# Antibody Fv variants against a Flavobacteriaceae cytoplasmic protein

The target was a cytoplasmic protein from Flavobacteriaceae, or possibly one domain of it.

Target sequence: MQEPLFDHKLLIEMAWYKMPFGAHKGRFLSELPEAYYVWFRRQGFPEGKLGNYMQSVYDMKVNGIEEMLREIRRNTVNDRPVF

Starting heavy and light chains, each numbered sequentially: VH: EVQLVESGGGLVQPGGSLRLSCAASGFTFSDDFMNWVRQAPGKGLEWVGEIRSKYWSYTTHYAESVKGRFTISRDDSKNSLYLQMNSLKTEDTAVYYCARDFSPFGVSPDGDDNESPWGQGTTVTVSS VL: DIVMTQTPLSLSVTPGQPASISCKSSQSHLDFFGINYLNWVLQKPGQSPQRLIYEASNRDSGVPDRFSGSGSGTDFTLKISRVEAEDVGVYYCMQLELPHTFGQGTKLEIK

Predicted structure:
Amino acid sequence: MQEPLFDHKLLIEMAWYKMPFGAHKGRFLSELPEAYYVWFRRQGFPEGKLGNYMQSVYDMKVNGIEEMLREIRRNTVNDRPVF
Amino acid sequence: EVQLVESGGGLVQPGGSLRLSCAASGFTFSDDFMNWVRQAPGKGLEWVGEIRSKYWSYTTHYAESVKGRFTISRDDSKNSLYLQMNSLKTEDTAVYYCARDFSPFGVSPDGDDNESPWGQGTTVTVSS
Amino acid sequence: DIVMTQTPLSLSVTPGQPASISCKSSQSHLDFFGINYLNWVLQKPGQSPQRLIYEASNRDSGVPDRFSGSGSGTDFTLKISRVEAEDVGVYYCMQLELPHTFGQGTKLEIK
């Protein structure tokens, strides 16, 4: 059995990461509308950590597993990442 | 209120150069993609190019008709967009407009995301 | 480049009557989630262009409900249910793939 594709620390960071600009600034990446993700997918995601996290969250949304990020937030309320 | 004000237009000979400016206010300029669109006398609208925000490292895209001759730049500290036009041709004669991002999603956190104003335009005439 | 073809190119309408403008694209603009990346833009006489419709069917703020956009993929329509004098101008469809391209424009006049 292969290891998971994502590092557990990476998943926790992604779960708590907030959009830094635009109409959805301050919202968790899991909570951005799917159409918003599709637009950035067509335009290219931002560079750097934000873009990498958005790509991963988009992939999770397409595969129907984004609820995992909400579960992670619920289970890590007292251990939030510092950004 | 969102405002875009173009300037720098004028009369120039073929082969000459001209630099246009667009002063922006009323929104978070640094978050937006910005565009230049032109309209030749009596003709329709033609997209000239875009410059993306800092989150995309300010990458640019151009219409084929202007590639290699026009350069778009921005200065986020001055809320300003620029169009450097070199090797001008008579077919570059037009009113030049600046515009915010054309995406369906507004990107300014401080502005109305339903607002999509274009500037008033600045006229460039390329003639001998 | 994606070609946007508008019909008619000119339209003369009696006030209070409907108007319809067609925009056909050489390429589909429909995304995976059902969003069409097409805008309608109006340029009134002596004015700068202004967006009326985004995502094919959504009115911008302040646009009267007599304007409606419809269509999907390659075929799009702008309708005005009852034309008023302030509706005169040139209407453009605009596709949002790079490089962005406009239709030729449809001039609306009052007869």
């Amino acid at each position: 059995m292969q290891e998971p594709l994502f590092d557990h620390k990476l998943l926790i960071e992604m779960a708590w990461y907030k959009m830094p600009f635009g109409a959805h600034k301050g919202r968790f990446l899991s909570e951005l509308p799917e159409a918003y993700y599709v637009w950035f997918r067509r335009q290219g995601f931002p560079e750097g950590k934000l873009g990498n996290y958005m790509q991963s969250v988009y992939d999770m949304k397409v595969n129907g597993i984004e609820e995992m990020l909400r579960e992670i937030r619920r289970n890590t309320v007292n251990d939030r990442p510092v950004f | 209120e969102v405002q875009l004000v173009e300037s720098g237009g004028g009369l120039v000979q073929p082969g000459g150069s001209l630099r246009l400016s667009c002063a922006a206010s009323g929104f978070t300029f640094s978050d937006d993609f910005m565009n230049w669109v032109r309209q030749a006398p009596g003709k329709g609208l033609e997209w000239v190019g875009e410059i993306r925000s800092k989150y995309w490292s300010y990458t640019t895209h151009y219409a084929e008709s202007v590639k290699g001759r026009f350069t778009i730049s921005r200065d986020d500290s001055k809320n300003s967009l620029y169009l450097q036009m070199n090797s001008l041709k008579t077919e570059d004669t037009a009113v030049y407009y600046c515009a915010r991002d054309f995406s369906p999603f507004g990107v300014s956190p401080d502005g109305d995301d339903n607002e999509s104003p274009w500037g008033q335009g600045t006229t460039v005439t390329v003639s001998s | 480049d994606i070609v946007m073809t508008q019909t008619p190119l000119s339209l003369s309408v009696t006030p209070g009557q409907p108007a319809s403008i067609s925009c056909k694209s050489s390429q589909s603009h429909l995304d995976f989630f059902g969003i069409n990346y097409l805008n309608w833009v109006l340029q009134k006489p002596g004015q700068s262009p202004q967006r009326l419709i985004y995502e094919a069917s959504n009115r911008d703020s302040g646009v009267p409900d007599r304007f409606s956009g419809s269509g999907s993929g390659t075929d799009f329509t702008l309708k005005i249910s009852r034309v008023e004098a302030e509706d005169v101008g040139v209407y453009y469809c605009m596709q949002l793939e790079l490089p962005h391209t406009f239709g030729q424009g449809t001039k609306l006049e009052i007869k």

All structures and binding effects described here were predicted by computation, and none was measured.

## The CDR-H3 and CDR-L1 loops

The first candidate, heavy D113I, ranked about level with the starting design. Neither aspartate nor isoleucine made steady contact with the target from this CDR-H3 position, which probably explains why losing the charge mattered little. The starting design remained the baseline.

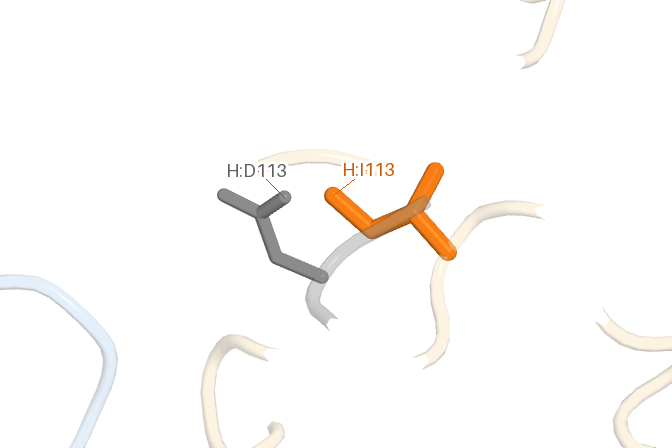
Heavy D113I is shown with the old side chain in gray and the new one in orange; target residues, blue in close-ups, are too distant to appear here. Here and below, any dashes link polar atoms that lie close in one sampled model; some don't hold up in repeat predictions, and the text doesn't count them.

Heavy S103N/F105Y with light F33L ranked higher and became the baseline. In CDR-H3, heavy N103 kept the serine's packing against target W39 and added a hydrogen bond to it. Heavy Y105 retained target Y36 and W39 but lost A35. In CDR-L1, light L33 lay against target A35 and V38, where phenylalanine had met E34 and V38. Heavy V107 also gained contact with target W39, while light I35 lost target A35. The improvement could not be assigned to any one mutation.

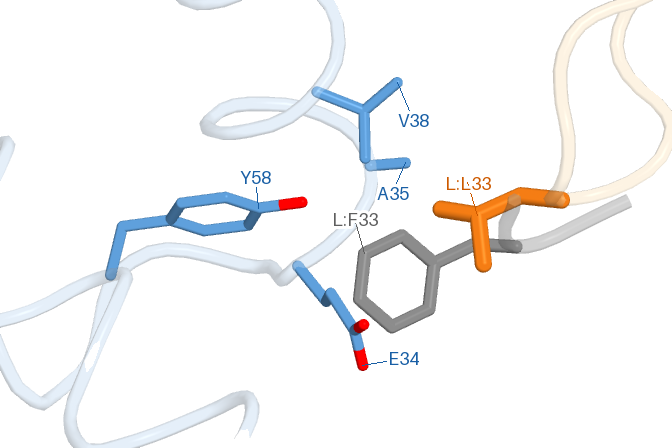
Light F33L is shown with target E34, A35, V38 and Y58.

## Heavy-chain residues facing target F21 and Q43

Heavy W56A/N103S/Y105F was strongly disfavored by the calculation. In the baseline, heavy W56 of CDR-H2 rested against target F21, F40, F45 and P46 and hydrogen-bonded to the backbone of G44 and F45. The candidate could not be placed reliably, so its contacts were unknown. Because the other two mutations restored starting residues, removal of the large indole ring was the likeliest cause.

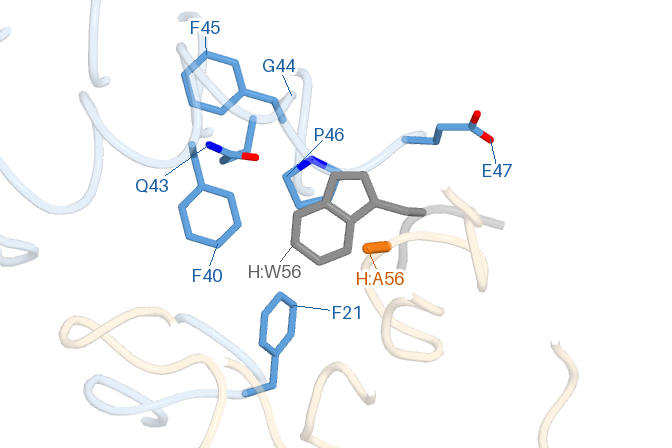
Heavy W56A is shown with target F21, F40 and Q43 through E47.

Heavy D31L, in CDR-H1, also ranked far lower. Aspartate had packed against target F21, whereas leucine only grazed it. Heavy S57 gained contact with target E47, but heavy Y105 lost target Y36, and heavy V107 lost both target F21 and a backbone hydrogen bond to target G22. A hydrophobic residue might seem suited to an aromatic neighbor, yet this one appeared to disturb the fit of CDR-H3.

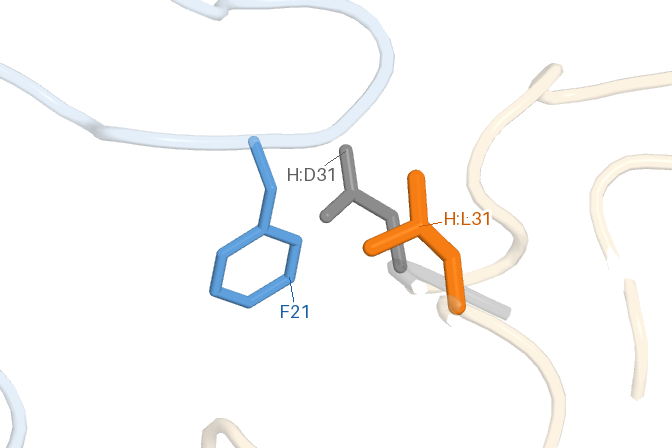
Heavy D31L is shown beside target F21.

The calculation strongly disfavored heavy F33L/R52T. Heavy R52 had hydrogen-bonded to both the side chain and the backbone of target Q43, and the much shorter threonine made no lasting contact. Heavy position 33 had no steady contact before or after. Heavy W56 gained target W39 as heavy V107 lost it, and light I35 regained target A35. The missing hydrogen bonds were a plausible cause, although an indirect effect of heavy F33L was not excluded.

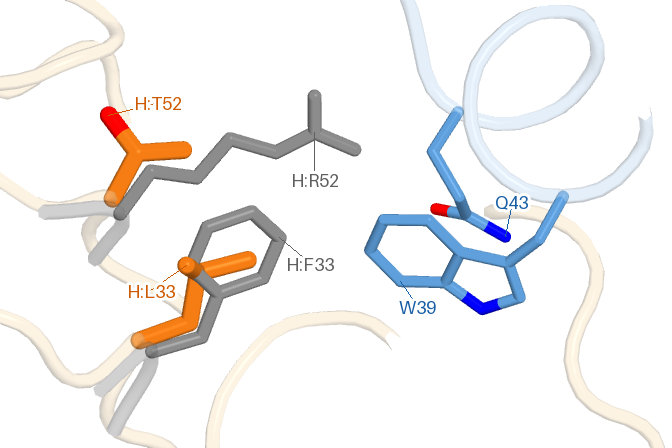
Heavy F33L/R52T is shown with target W39 and Q43.

On its own, heavy R52A ranked far below the baseline and yielded no dependable model of the complex. This isolated the importance of the arginine, whose length and hydrogen-bond donors probably allowed it to hold target Q43.

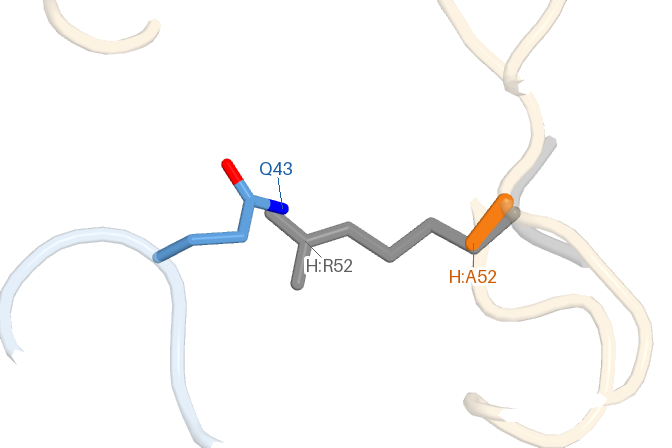
Heavy R52A is shown beside target Q43.

Heavy W56K/N103F with light H29Q ranked far lower as well. The mutations removed the indole beside target F21 and F40, the amide bonded to target W39, and a histidine that only brushed target R42. Flexible, charged lysine was probably a poor substitute for a broad ring, but the candidate's placement was uncertain and the effects were not separable. The baseline stayed unchanged.

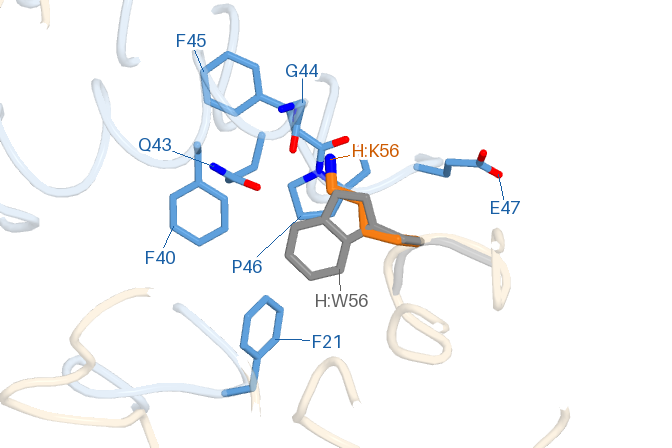
Heavy W56K is overlaid on the baseline complex, with target F21, F40 and Q43 through E47.

## Contacts along target V38 to E47

Light E97D, in CDR-L3, was favored by the calculation and carried forward. Both glutamate and aspartate formed a salt bridge with target R42, so the contacts did not explain the gain. The shorter, less flexible side chain may have held the charge in a better position.

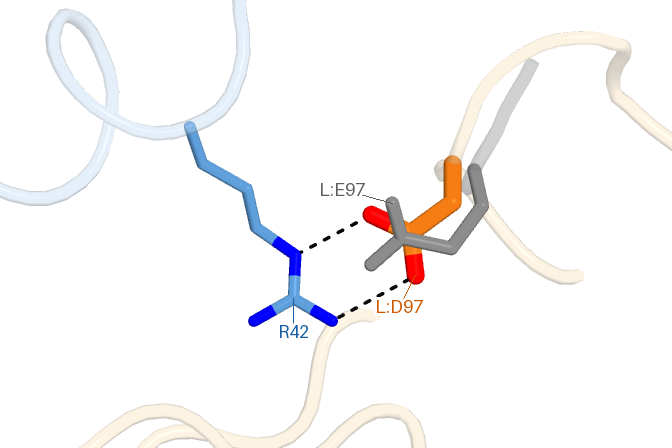
Light E97D is shown beside target R42.

Against this new baseline, heavy W56A/V107A with light F32S ranked far lower. Besides removing the indole, it shortened heavy V107, which had touched target F21, and took away the light F32 ring that lay against target V38. No reliable binding arrangement emerged, consistent with a loss of nonpolar surface from both chains.

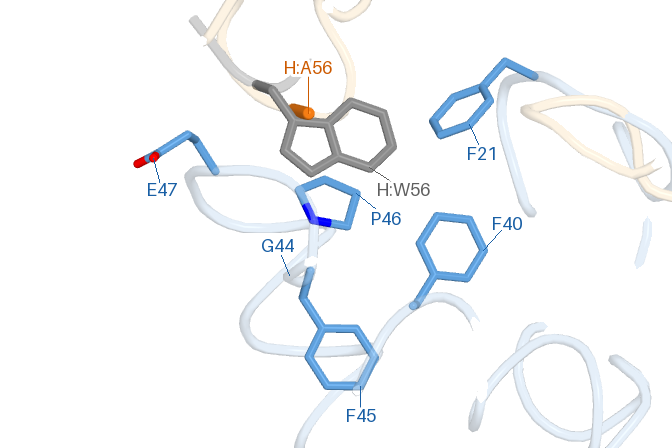
Heavy W56A is overlaid on the baseline complex, with target F21, F40 and G44 through E47.

Light F32Y left the ranking essentially unchanged and was not retained. Tyrosine preserved the packing against target V38 and added hydrogen bonds to target E34 and Y58. These bonds may only have repaid the cost of taking the polar groups out of water.

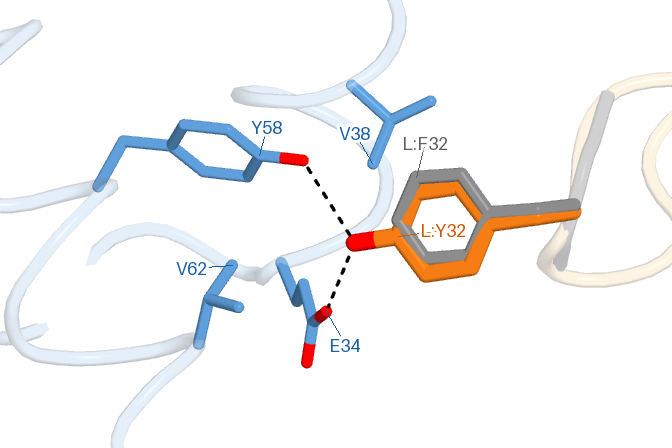
Light F32Y is shown with target E34, V38, Y58 and V62.

Heavy W56N/S57N was strongly disfavored, and its position on the target remained unresolved. Heavy S57 had made only marginal contact with target E47 in the baseline, so replacing the tryptophan probably mattered more. Asparagine can donate hydrogen bonds but cannot cover a cluster of aromatic rings as an indole can.

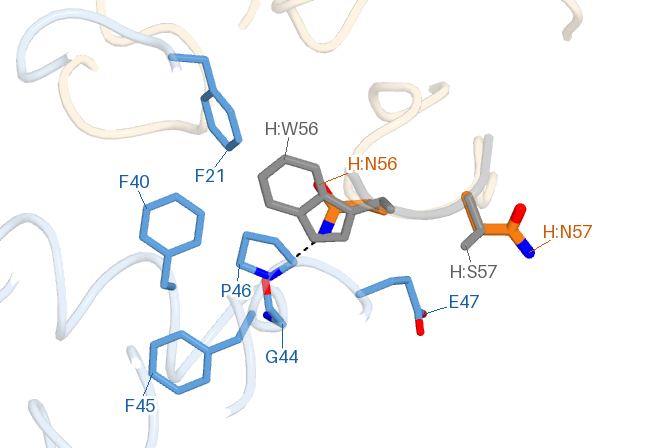
Heavy W56N/S57N is shown with target F21, F40 and G44 through E47.

## The surroundings of target F21 and W39

Heavy S53N/N103S ranked higher and was adopted as the baseline. Heavy S53 had lacked steady contact, while asparagine just reached target F21. Returning heavy position 103 to serine gave up the hydrogen bond to target W39 but kept the packing, suggesting that the bond was dispensable. Elsewhere, heavy D31 gained a hydrogen bond to the backbone of target G22, and heavy Y55 met target L50. The benefit may have come from this adjustment of neighboring residues, though neither mutation was tested alone.

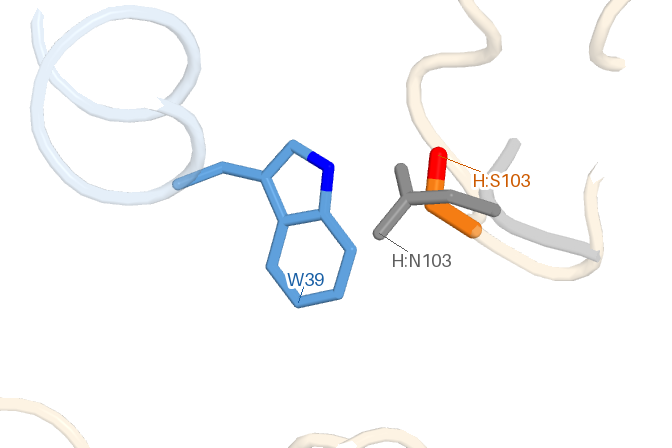
Heavy N103S is shown beside target W39.

Heavy W56I/Y105F/V107M ranked far below that baseline. Heavy I56 kept target F21 and P46 but lost F40, F45 and the hydrogen bonds to the backbone. Heavy M107 only skimmed target G22 and A23, where valine had formed backbone hydrogen bonds and packed against F21. Heavy F105 lost target A35, kept Y36 and W39, and added a backbone hydrogen bond to Y36. Heavy Y55 also lost target E47 and L50. Heavy D31 traded its bond to target G22 for a salt bridge with K25, and heavy N53 settled against target F21. Hydrophobic character alone seemed insufficient to preserve the fit.

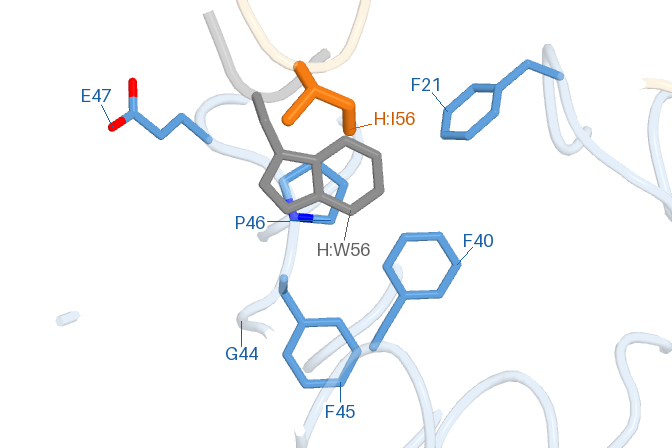
Heavy W56I is shown with target F21, F40 and G44 through E47.

The calculation disfavored heavy G106K with light Y37F/L96E. Heavy K106 lay against target W39, whereas glycine had lightly touched A23 and Y36. Light F37 kept target W39 and R42 and added V38. Light E96 replaced leucine's packing against target W39 with a hydrogen bond and added a backbone hydrogen bond to target Q43. Light I35 took over target A35 from light L33, while heavy V107 lost target F21 and light F32 lost target V38. Placing charges beside target W39 may have cost more than the new bonds returned.

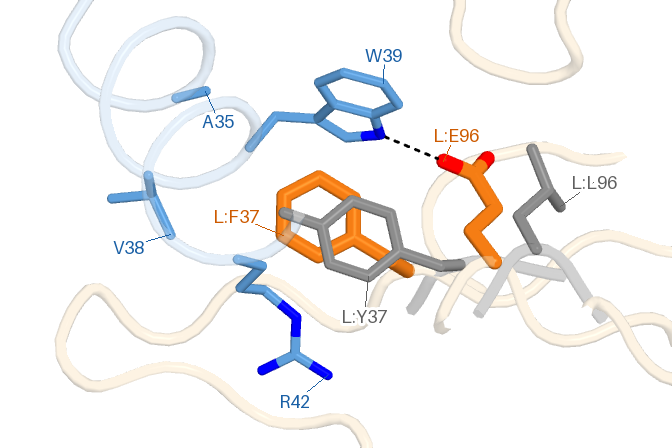
Light Y37F/L96E is shown with target A35, V38, W39 and R42.

Heavy W56A alone ranked far lower. Of the tryptophan's partners, alanine retained only target P46. Heavy Y55 again lost target E47 and L50, and heavy D31 again exchanged its bond to target G22 for a salt bridge with K25. New contacts from heavy F33 to target F21 and from heavy R52 to the backbone of target G44 did not compensate. Removing the indole was therefore enough to cause a large loss in predicted binding.

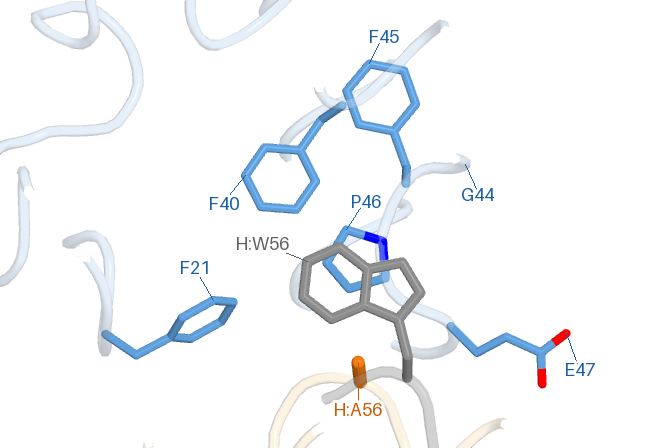
Heavy W56A is shown with target F21, F40 and G44 through E47.

## The interface as a whole

The best design carried heavy S53N/F105Y and light F33L/E97D, with heavy position 103 back at serine. It ranked far higher than the starting design, and its interface was predicted with confidence.

Final sequences: VH: EVQLVESGGGLVQPGGSLRLSCAASGFTFSDDFMNWVRQAPGKGLEWVGEIRNKYWSYTTHYAESVKGRFTISRDDSKNSLYLQMNSLKTEDTAVYYCARDFSPYGVSPDGDDNESPWGQGTTVTVSS VL: DIVMTQTPLSLSVTPGQPASISCKSSQSHLDFLGINYLNWVLQKPGQSPQRLIYEASNRDSGVPDRFSGSGSGTDFTLKISRVEAEDVGVYYCMQLDLPHTFGQGTKLEIK

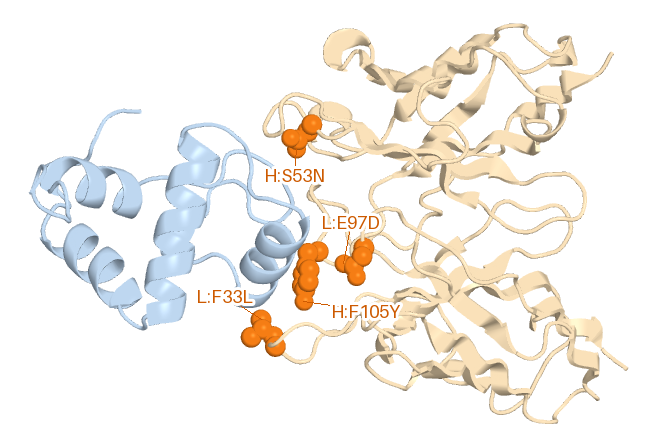
The final complex is shown with the target in pale blue, the binder in pale orange and side chains that differ from the start as orange spheres.

The predictions most clearly favored tryptophan at heavy 56, covering target F21, F40, F45 and P46 while bonding to the adjacent backbone, and arginine at heavy 52, reaching target Q43. They also preferred aspartate to leucine at heavy 31. Heavy Y55 and V107 supported this region with packing against target F21 and backbone hydrogen bonds to the target's loops.

Along the target helix bearing A35, V38 and W39, the favored design presented mostly aromatic and aliphatic side chains: heavy Y105 and light F32, L33, Y37 and L96, alongside the small heavy S103. Light 32 accepted tyrosine about equally well. Opposite target R42, aspartate was preferred to glutamate at light 97.

The predictions argued against shrinking heavy W56 or R52 and, less directly, against placing charges beside target W39. They favored preserving close packing and existing backbone bonds, since extra hydrogen bonds did not reliably raise a candidate's rank.